Interviewer: What surface of the target does the binder cover?

Designer: The target is the large ribosomal subunit protein eL31 from Thermoplasma. The site spans strands, helices and loops, mixing greasy side chains with charged ones. Structures and effects on binding here all come from computation, not experiment.

Interviewer: The target sequence is MADETVAQEVIINVPLRDAKASSRKRRADTAVSILRNFVSKKMKIDKGKIWIDPKVSEKIWERGREHIPSKMSVKVIKLEEGTTEIIMP

The starting binder, a 93-residue minibinder, is SPNYSPESRAVIERIRERLARAYRAAERGEMSHEAVDEVIREVIRMLEEAGSRELEDLLRYARGVLDIYRENVRMGWGISKAFFLRRFLREMQ

Structure prediction before any mutation:
Amino acid sequence: MADETVAQEVIINVPLRDAKASSRKRRADTAVSILRNFVSKKMKIDKGKIWIDPKVSEKIWERGREHIPSKMSVKVIKLEEGTTEIIMP
Amino acid sequence: SPNYSPESRAVIERIRERLARAYRAAERGEMSHEAVDEVIREVIRMLEEAGSRELEDLLRYARGVLDIYRENVRMGWGISKAFFLRRFLREMQ
């Protein structure tokens, strides 16, 4: 049974505008990578232990894969077991 | 969770059973990335075949899950198959 005890929880604002430097086809994918990298660096979390909830990705894509937001608020939940979840606030 | 019709609830329960079986296999180290991809595609097919307006949000969500899974595999981020499947299962209610 997975242990879901929360060690840390925070809401952060993540700038995503650098994704617009990518080709139109790759902007949404680049935005997801920027989000993962930002959370990894800010909270000192291994990228391989980060779950990005599909609802977060859907929010990035909701106006089309080339029309991504310039910034985004997400909730980051670090579990005692070491995994981290990025979800909508 | 929305109040689903009995027909839609039956579809969701079939999906949950499939995901639970895949999760247990992944815990045992018995799932490849290709096998997980196929399970996600199977879930998408079950939602498409149901053809229910009540399930359209879940269908959109499941398609997003496939995209994210494929990106994680392509990028080599090393996400746990068991963890991924358990999280997907949690959302199918």

The first candidate changes binder F to V at position 83 and R to E at 87, both in helix 4. Does it bind more tightly than the start?

Designer: No, less tightly, by prediction. Neither design settles into a reliable pose, so contacts cannot explain the difference.

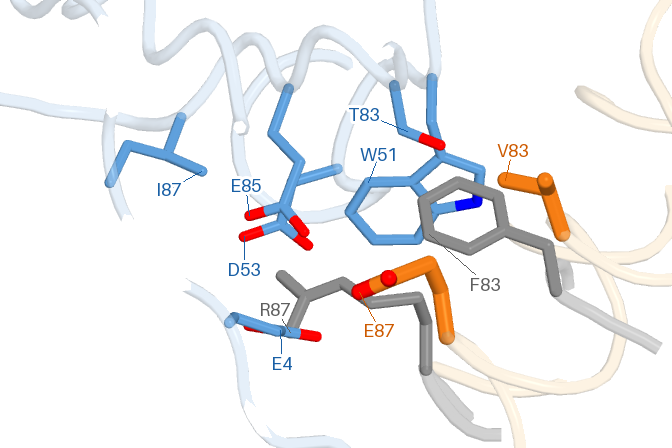
Binder replacements F to V at 83 and R to E at 87 with target W51, T83 and E85; old side chains are gray, new ones orange and target residues blue. Only one of the repeated predictions is pictured each time, with dashes for its possible hydrogen bonds; only those that persist from model to model count as bonds in the text.

Interviewer: From the unsettled start again: I to Q at position 68, in helix 3, and A to S at 82, in helix 4. Briefly, the effect on binding?

Designer: A large predicted improvement, making this the current lead. A pose emerges, with Q68 resting against target I52 and hydrogen bonding to its backbone, while S82 makes no lasting contact. Glutamine may suit an exposed strand edge better than isoleucine, but either replacement could be responsible.

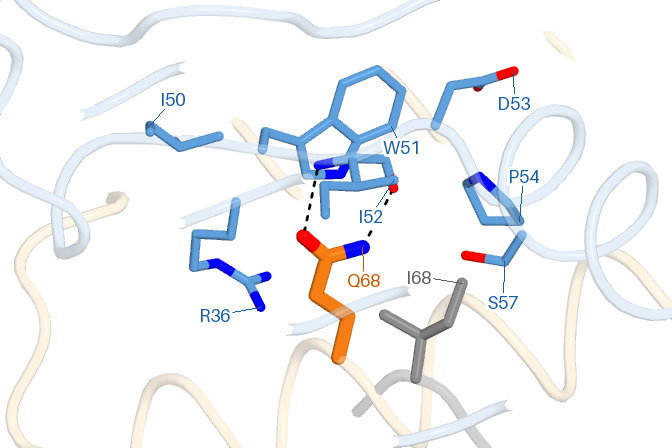
I to Q at binder position 68, with target W51 and I52.

Interviewer: Next, Q to Y at that same position 68, and R to K at 87, where arginine lies against target W51 and forms salt bridges with E4 and E85. Does recognition improve?

Designer: No, predicted recognition worsens sharply, and the pose becomes uncertain. Tyrosine may be too bulky, or lysine a poor substitute for arginine's flat charged tip.

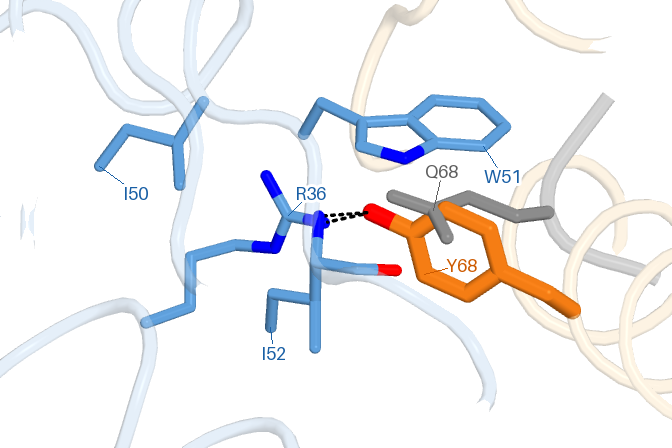
Q to Y at binder position 68, with target W51 and I52.

Interviewer: Binder Y61, in helix 3, hydrogen bonds to target D53 and covers D53, P54 and K55. With Y to L at position 61 and R to M at 87, is binding tighter?

Designer: No, it is modelled as far weaker, and the pose shifts. L61 only grazes target P54, while M87 meets W51 and T83 without any salt bridge. Losing polar anchors on both helices probably contributes.

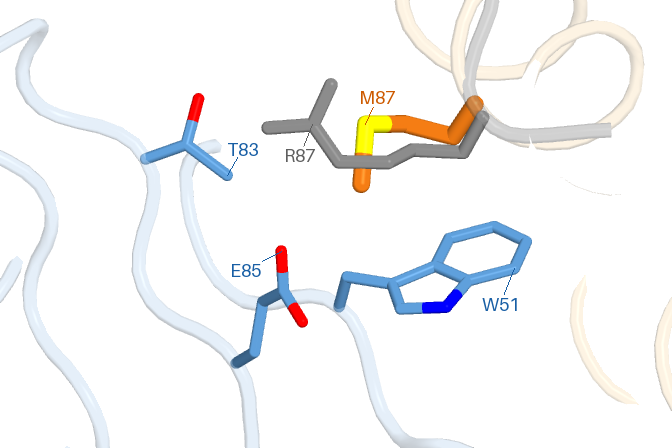
R to M at binder position 87, with target W51, T83 and E85 and the old binder overlaid on the new pose.

Interviewer: In helix 4, F to K at position 84, which touches target W51, and R to K at 90, which pairs with target E85. The effect?

Designer: A large predicted impairment. K84 still reaches target W51, but K90 has no stable partner, and salt bridges to target R36 and E4 drop out elsewhere. Lysine may be a poor neighbour for the tryptophan ring.

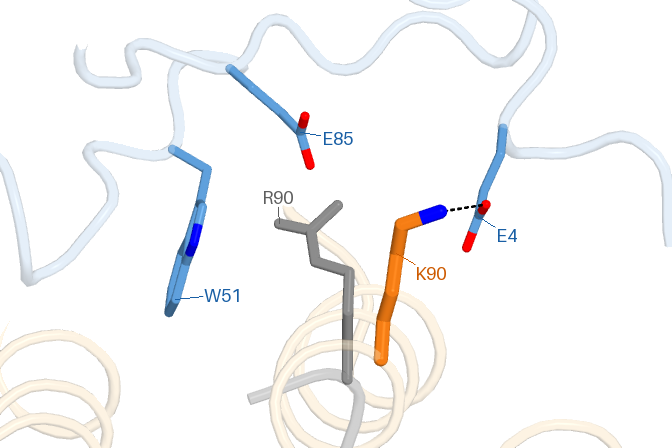
R to K at binder position 90, with target E4, W51 and E85.

Interviewer: Take R to H at position 60, a helix 3 residue paired with target E58, and F to H at 83, which sits against target W51, T83 and E85. Is recognition better?

Designer: No, it is predicted to be about the same, so the current lead stays. H60 loses touch, while H83 keeps those neighbours and hydrogen bonds to target E85. A ring seems enough at 83, though a gain could be masking a loss.

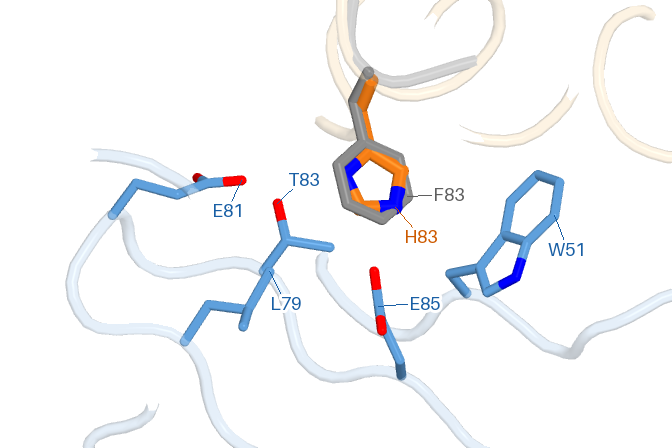
F to H at binder position 83, with target W51, T83 and E85.

Interviewer: What about E to I at position 71, in helix 3, and R to K at 86, in helix 4? The originals form salt bridges with target R36 and E4, respectively. Tighter?

Designer: No, much less tight in the prediction. I71 makes no steady contact and K86 merely brushes target A2. Binder G78 also loses its hydrogen bonds to target G48 and K49, so the harm may spread beyond the replaced side chains.

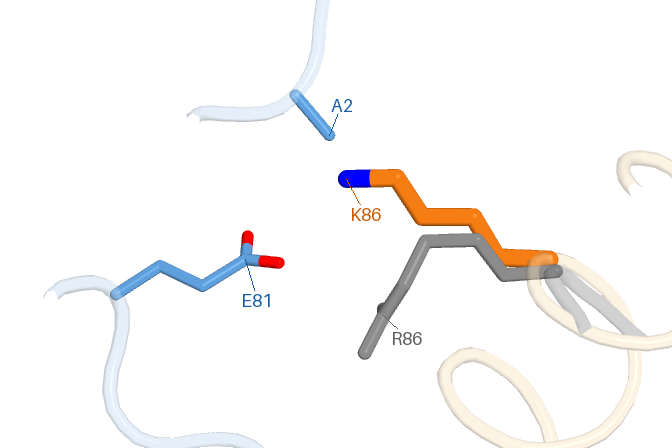
R to K at binder position 86, with target A2 and E81 and the old binder overlaid on the new pose.

Interviewer: Now Q to A at position 68, the partner of target I52, and W to Y at 77, a loop residue lying on target R36 and G48. What happens to binding?

Designer: Essentially no predicted effect, and the current lead stands. Y77 keeps the same partners, while A68 makes no lasting contact. The glutamine's hydrogen bond looks dispensable, so the earlier gain may owe more to removing isoleucine, or to S82.

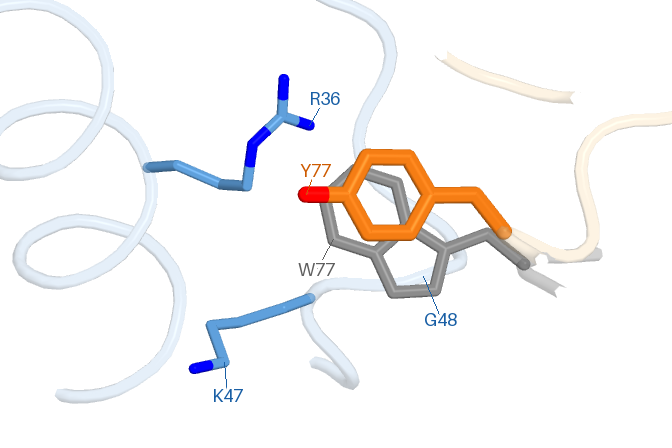
W to Y at binder position 77, with target R36 and G48.

Interviewer: Then E to W at position 71, opposite target R36, and F to N at 83, beside target W51. Does recognition improve?

Designer: No, computed recognition falls steeply, with no dependable pose. Losing the ring at 83 or adding bulk at 71 could each be the cause.

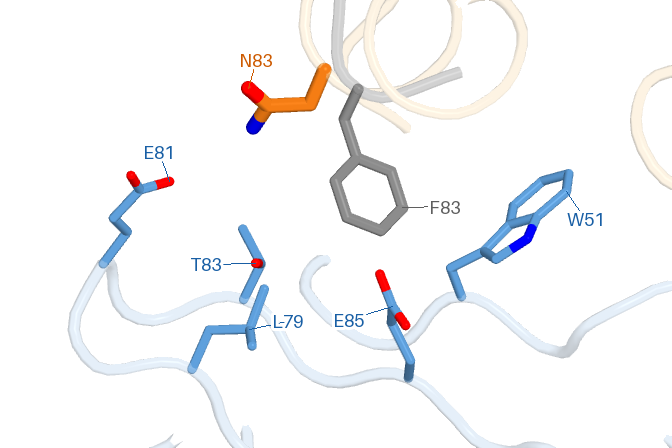
F to N at binder position 83, with target W51, T83 and E85.

Interviewer: Binder I79, in the loop, nestles against target K49, I50 and W51. Does I to N at position 79, with F to E at 83, tighten binding?

Designer: No, predicted binding is far weaker. N79 disengages and E83 touches only target T83. Both positions let go of target W51, suggesting that this patch needs greasy or ring-shaped cover.

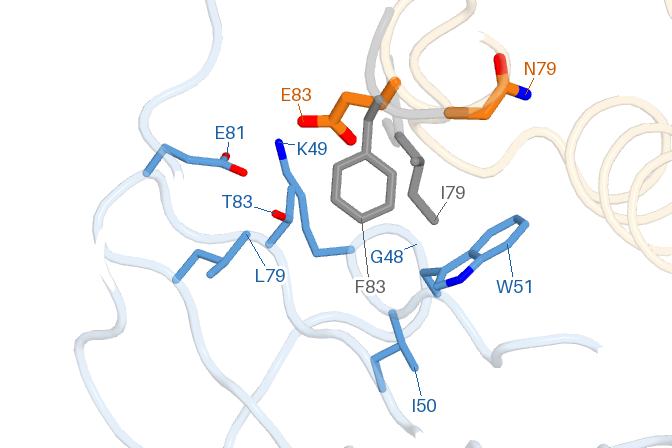
I to N at binder position 79 and F to E at 83, with target K49, W51 and T83.

Interviewer: Next come S to P at position 80, in the loop, and F to L at 88, in helix 4. Neither original touches the target steadily. And binding?

Designer: It is predicted to improve, and this becomes the current lead. P80 only skims target E81 and T83, and L88 stays out of contact, so contacts explain little. Proline might stiffen the loop, or leucine fit better within the binder.

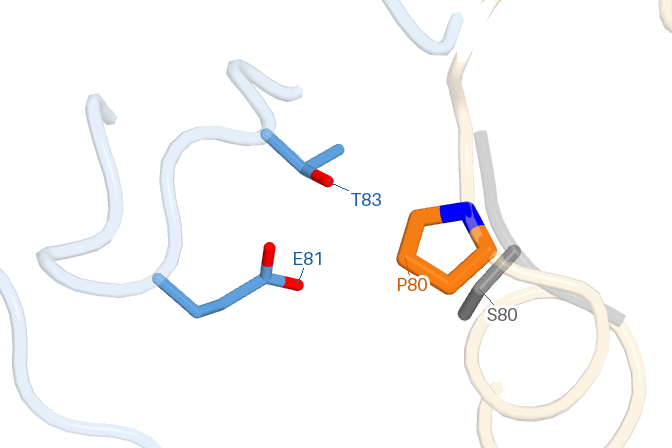
S to P at binder position 80, with target E81 and T83.

Interviewer: On that design, Y to F at position 61, over target D53 to K55, and E to D at 91, a helix 4 residue paired with target K55. Better recognition?

Designer: No, modelled recognition worsens. F61 retains only target P54, and D91 loses its salt bridge. The missing hydroxyl and the shorter acid are both plausible causes.

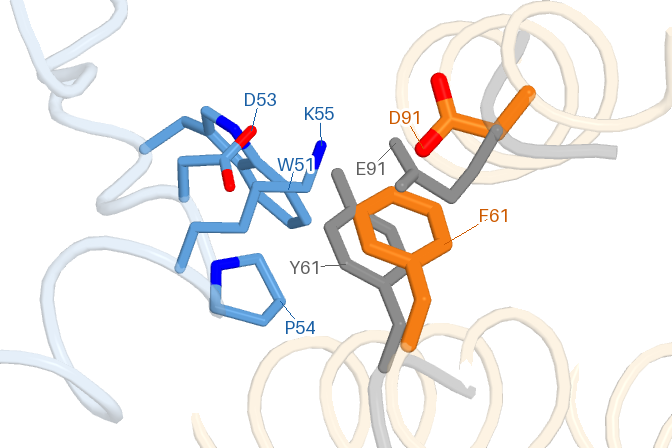
Y to F at binder position 61 and E to D at 91, with target D53, P54 and K55.

Interviewer: Consider Q to R at position 68, now against target W51 and I52, and F to W at 84, also against W51. Is the grip tighter?

Designer: No, it is expected to be looser. R68 hydrogen bonds to target S57 instead, and W84 stays on W51. Larger side chains may crowd this area.

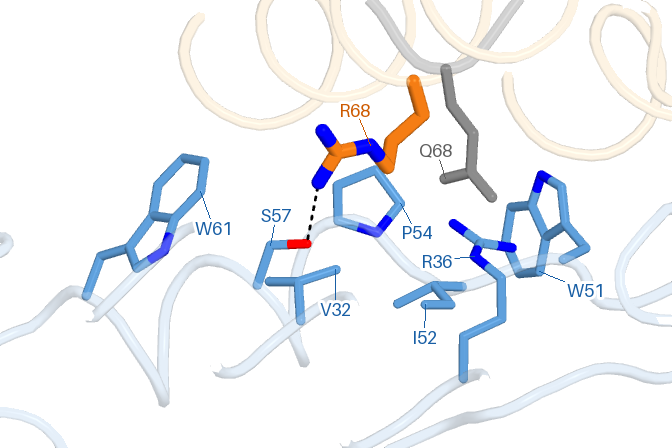
Q to R at binder position 68, with target W51, I52 and S57.

Interviewer: G to Y at position 64, in helix 3, where glycine just grazes target P54, plus E to Q at 91, the partner of target K55. The effect?

Designer: Predicted binding suffers badly, and no reliable pose remains. Tyrosine probably lacks room where the helix passes close to the target, though the lost charge may matter too.

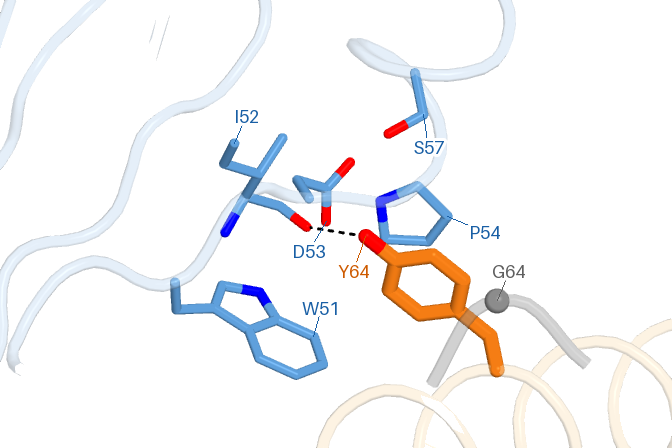
G to Y at binder position 64, with target D53 and P54.

Interviewer: Y to M at position 61, with R to M at 87, replaces the partners of target D53 and of E4 and E85. Does recognition improve?

Designer: No, it declines in the prediction. M61 keeps only target P54, and M87 only W51. Greasy contact apparently cannot make up for the polar bonds.

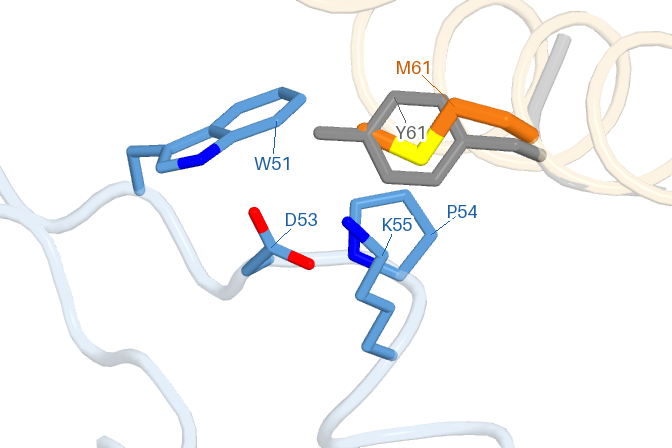
Y to M at binder position 61, with target D53, P54 and K55.

Interviewer: What of E to K at position 71, paired with target R36, and L to W at 89, in helix 4 against target M1? Tighter?

Designer: No, about as tight by prediction, so the current lead holds. W89 still touches target M1, while K71 puts a like charge near R36. That salt bridge seems expendable, unless the tryptophan compensates.

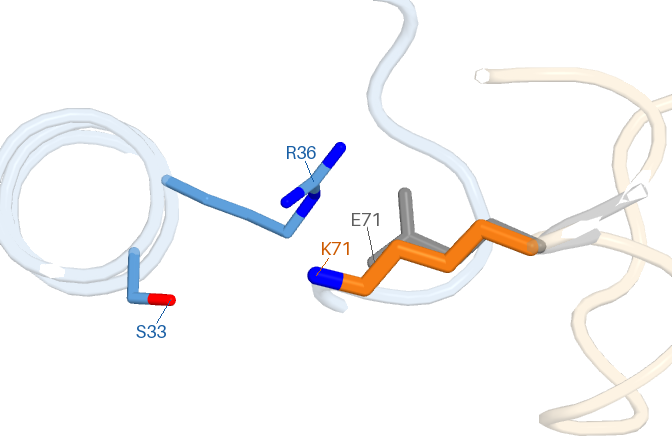
E to K at binder position 71, with target S33 and R36.

Interviewer: Take R to V at position 60, paired with target E58, and Y to E at 61, bonded to target D53. And binding?

Designer: Strongly impaired, the prediction says. V60 hardly reaches target E58. E61 touches P54 and pairs with K55, but sits near the negative D53, and binder E91 loses its own bridge to K55. Repulsion and the missing tyrosine are likely contributors.

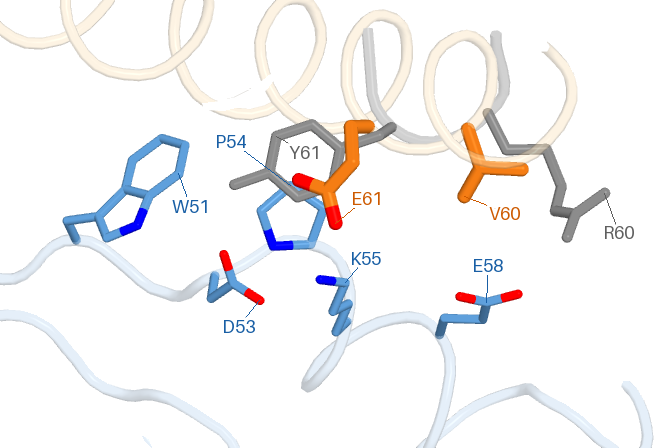
R to V at binder position 60 and Y to E at 61, with target D53, K55 and E58.

Interviewer: Which design comes out best?

Designer: The one carrying I to Q at 68, S to P at 80, A to S at 82 and F to L at 88. It has a confidently modelled interface and is predicted to bind far better than the start: SPNYSPESRAVIERIRERLARAYRAAERGEMSHEAVDEVIREVIRMLEEAGSRELEDLLRYARGVLDQYRENVRMGWGIPKSFFLRRLLREMQ

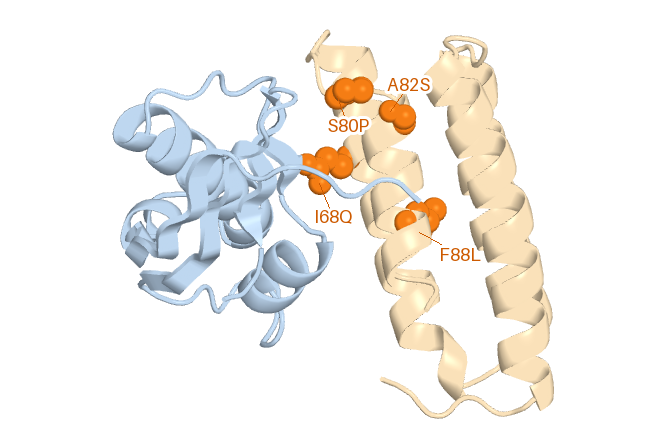
The final complex, with the target pale blue, the binder pale orange and side chains that differ from the start as orange spheres.

Interviewer: What does this target want from a binder?

Designer: Replacements come in pairs, so single positions are inferences. The predictions favor surrounding target W51 with greasy binder residues at 79 and 84 and a ring at 83, while the backbone of binder G78 bonds to target G48. They favor tyrosine at 61 for target D53 to K55, arginines at 86, 87 and 90 facing the acidic target E4 and E85, and glutamate at 91 for target K55.

Glutamine or alanine serves at 68, either tryptophan or tyrosine at 77, and proline at 80 with leucine at 88 helps. The salt bridges from binder 60 and 71 look less essential. The predictions argue against bulk at 64 and 68, an acid at 61, lysine in place of the helix 4 arginines, and stripping the cover from target W51.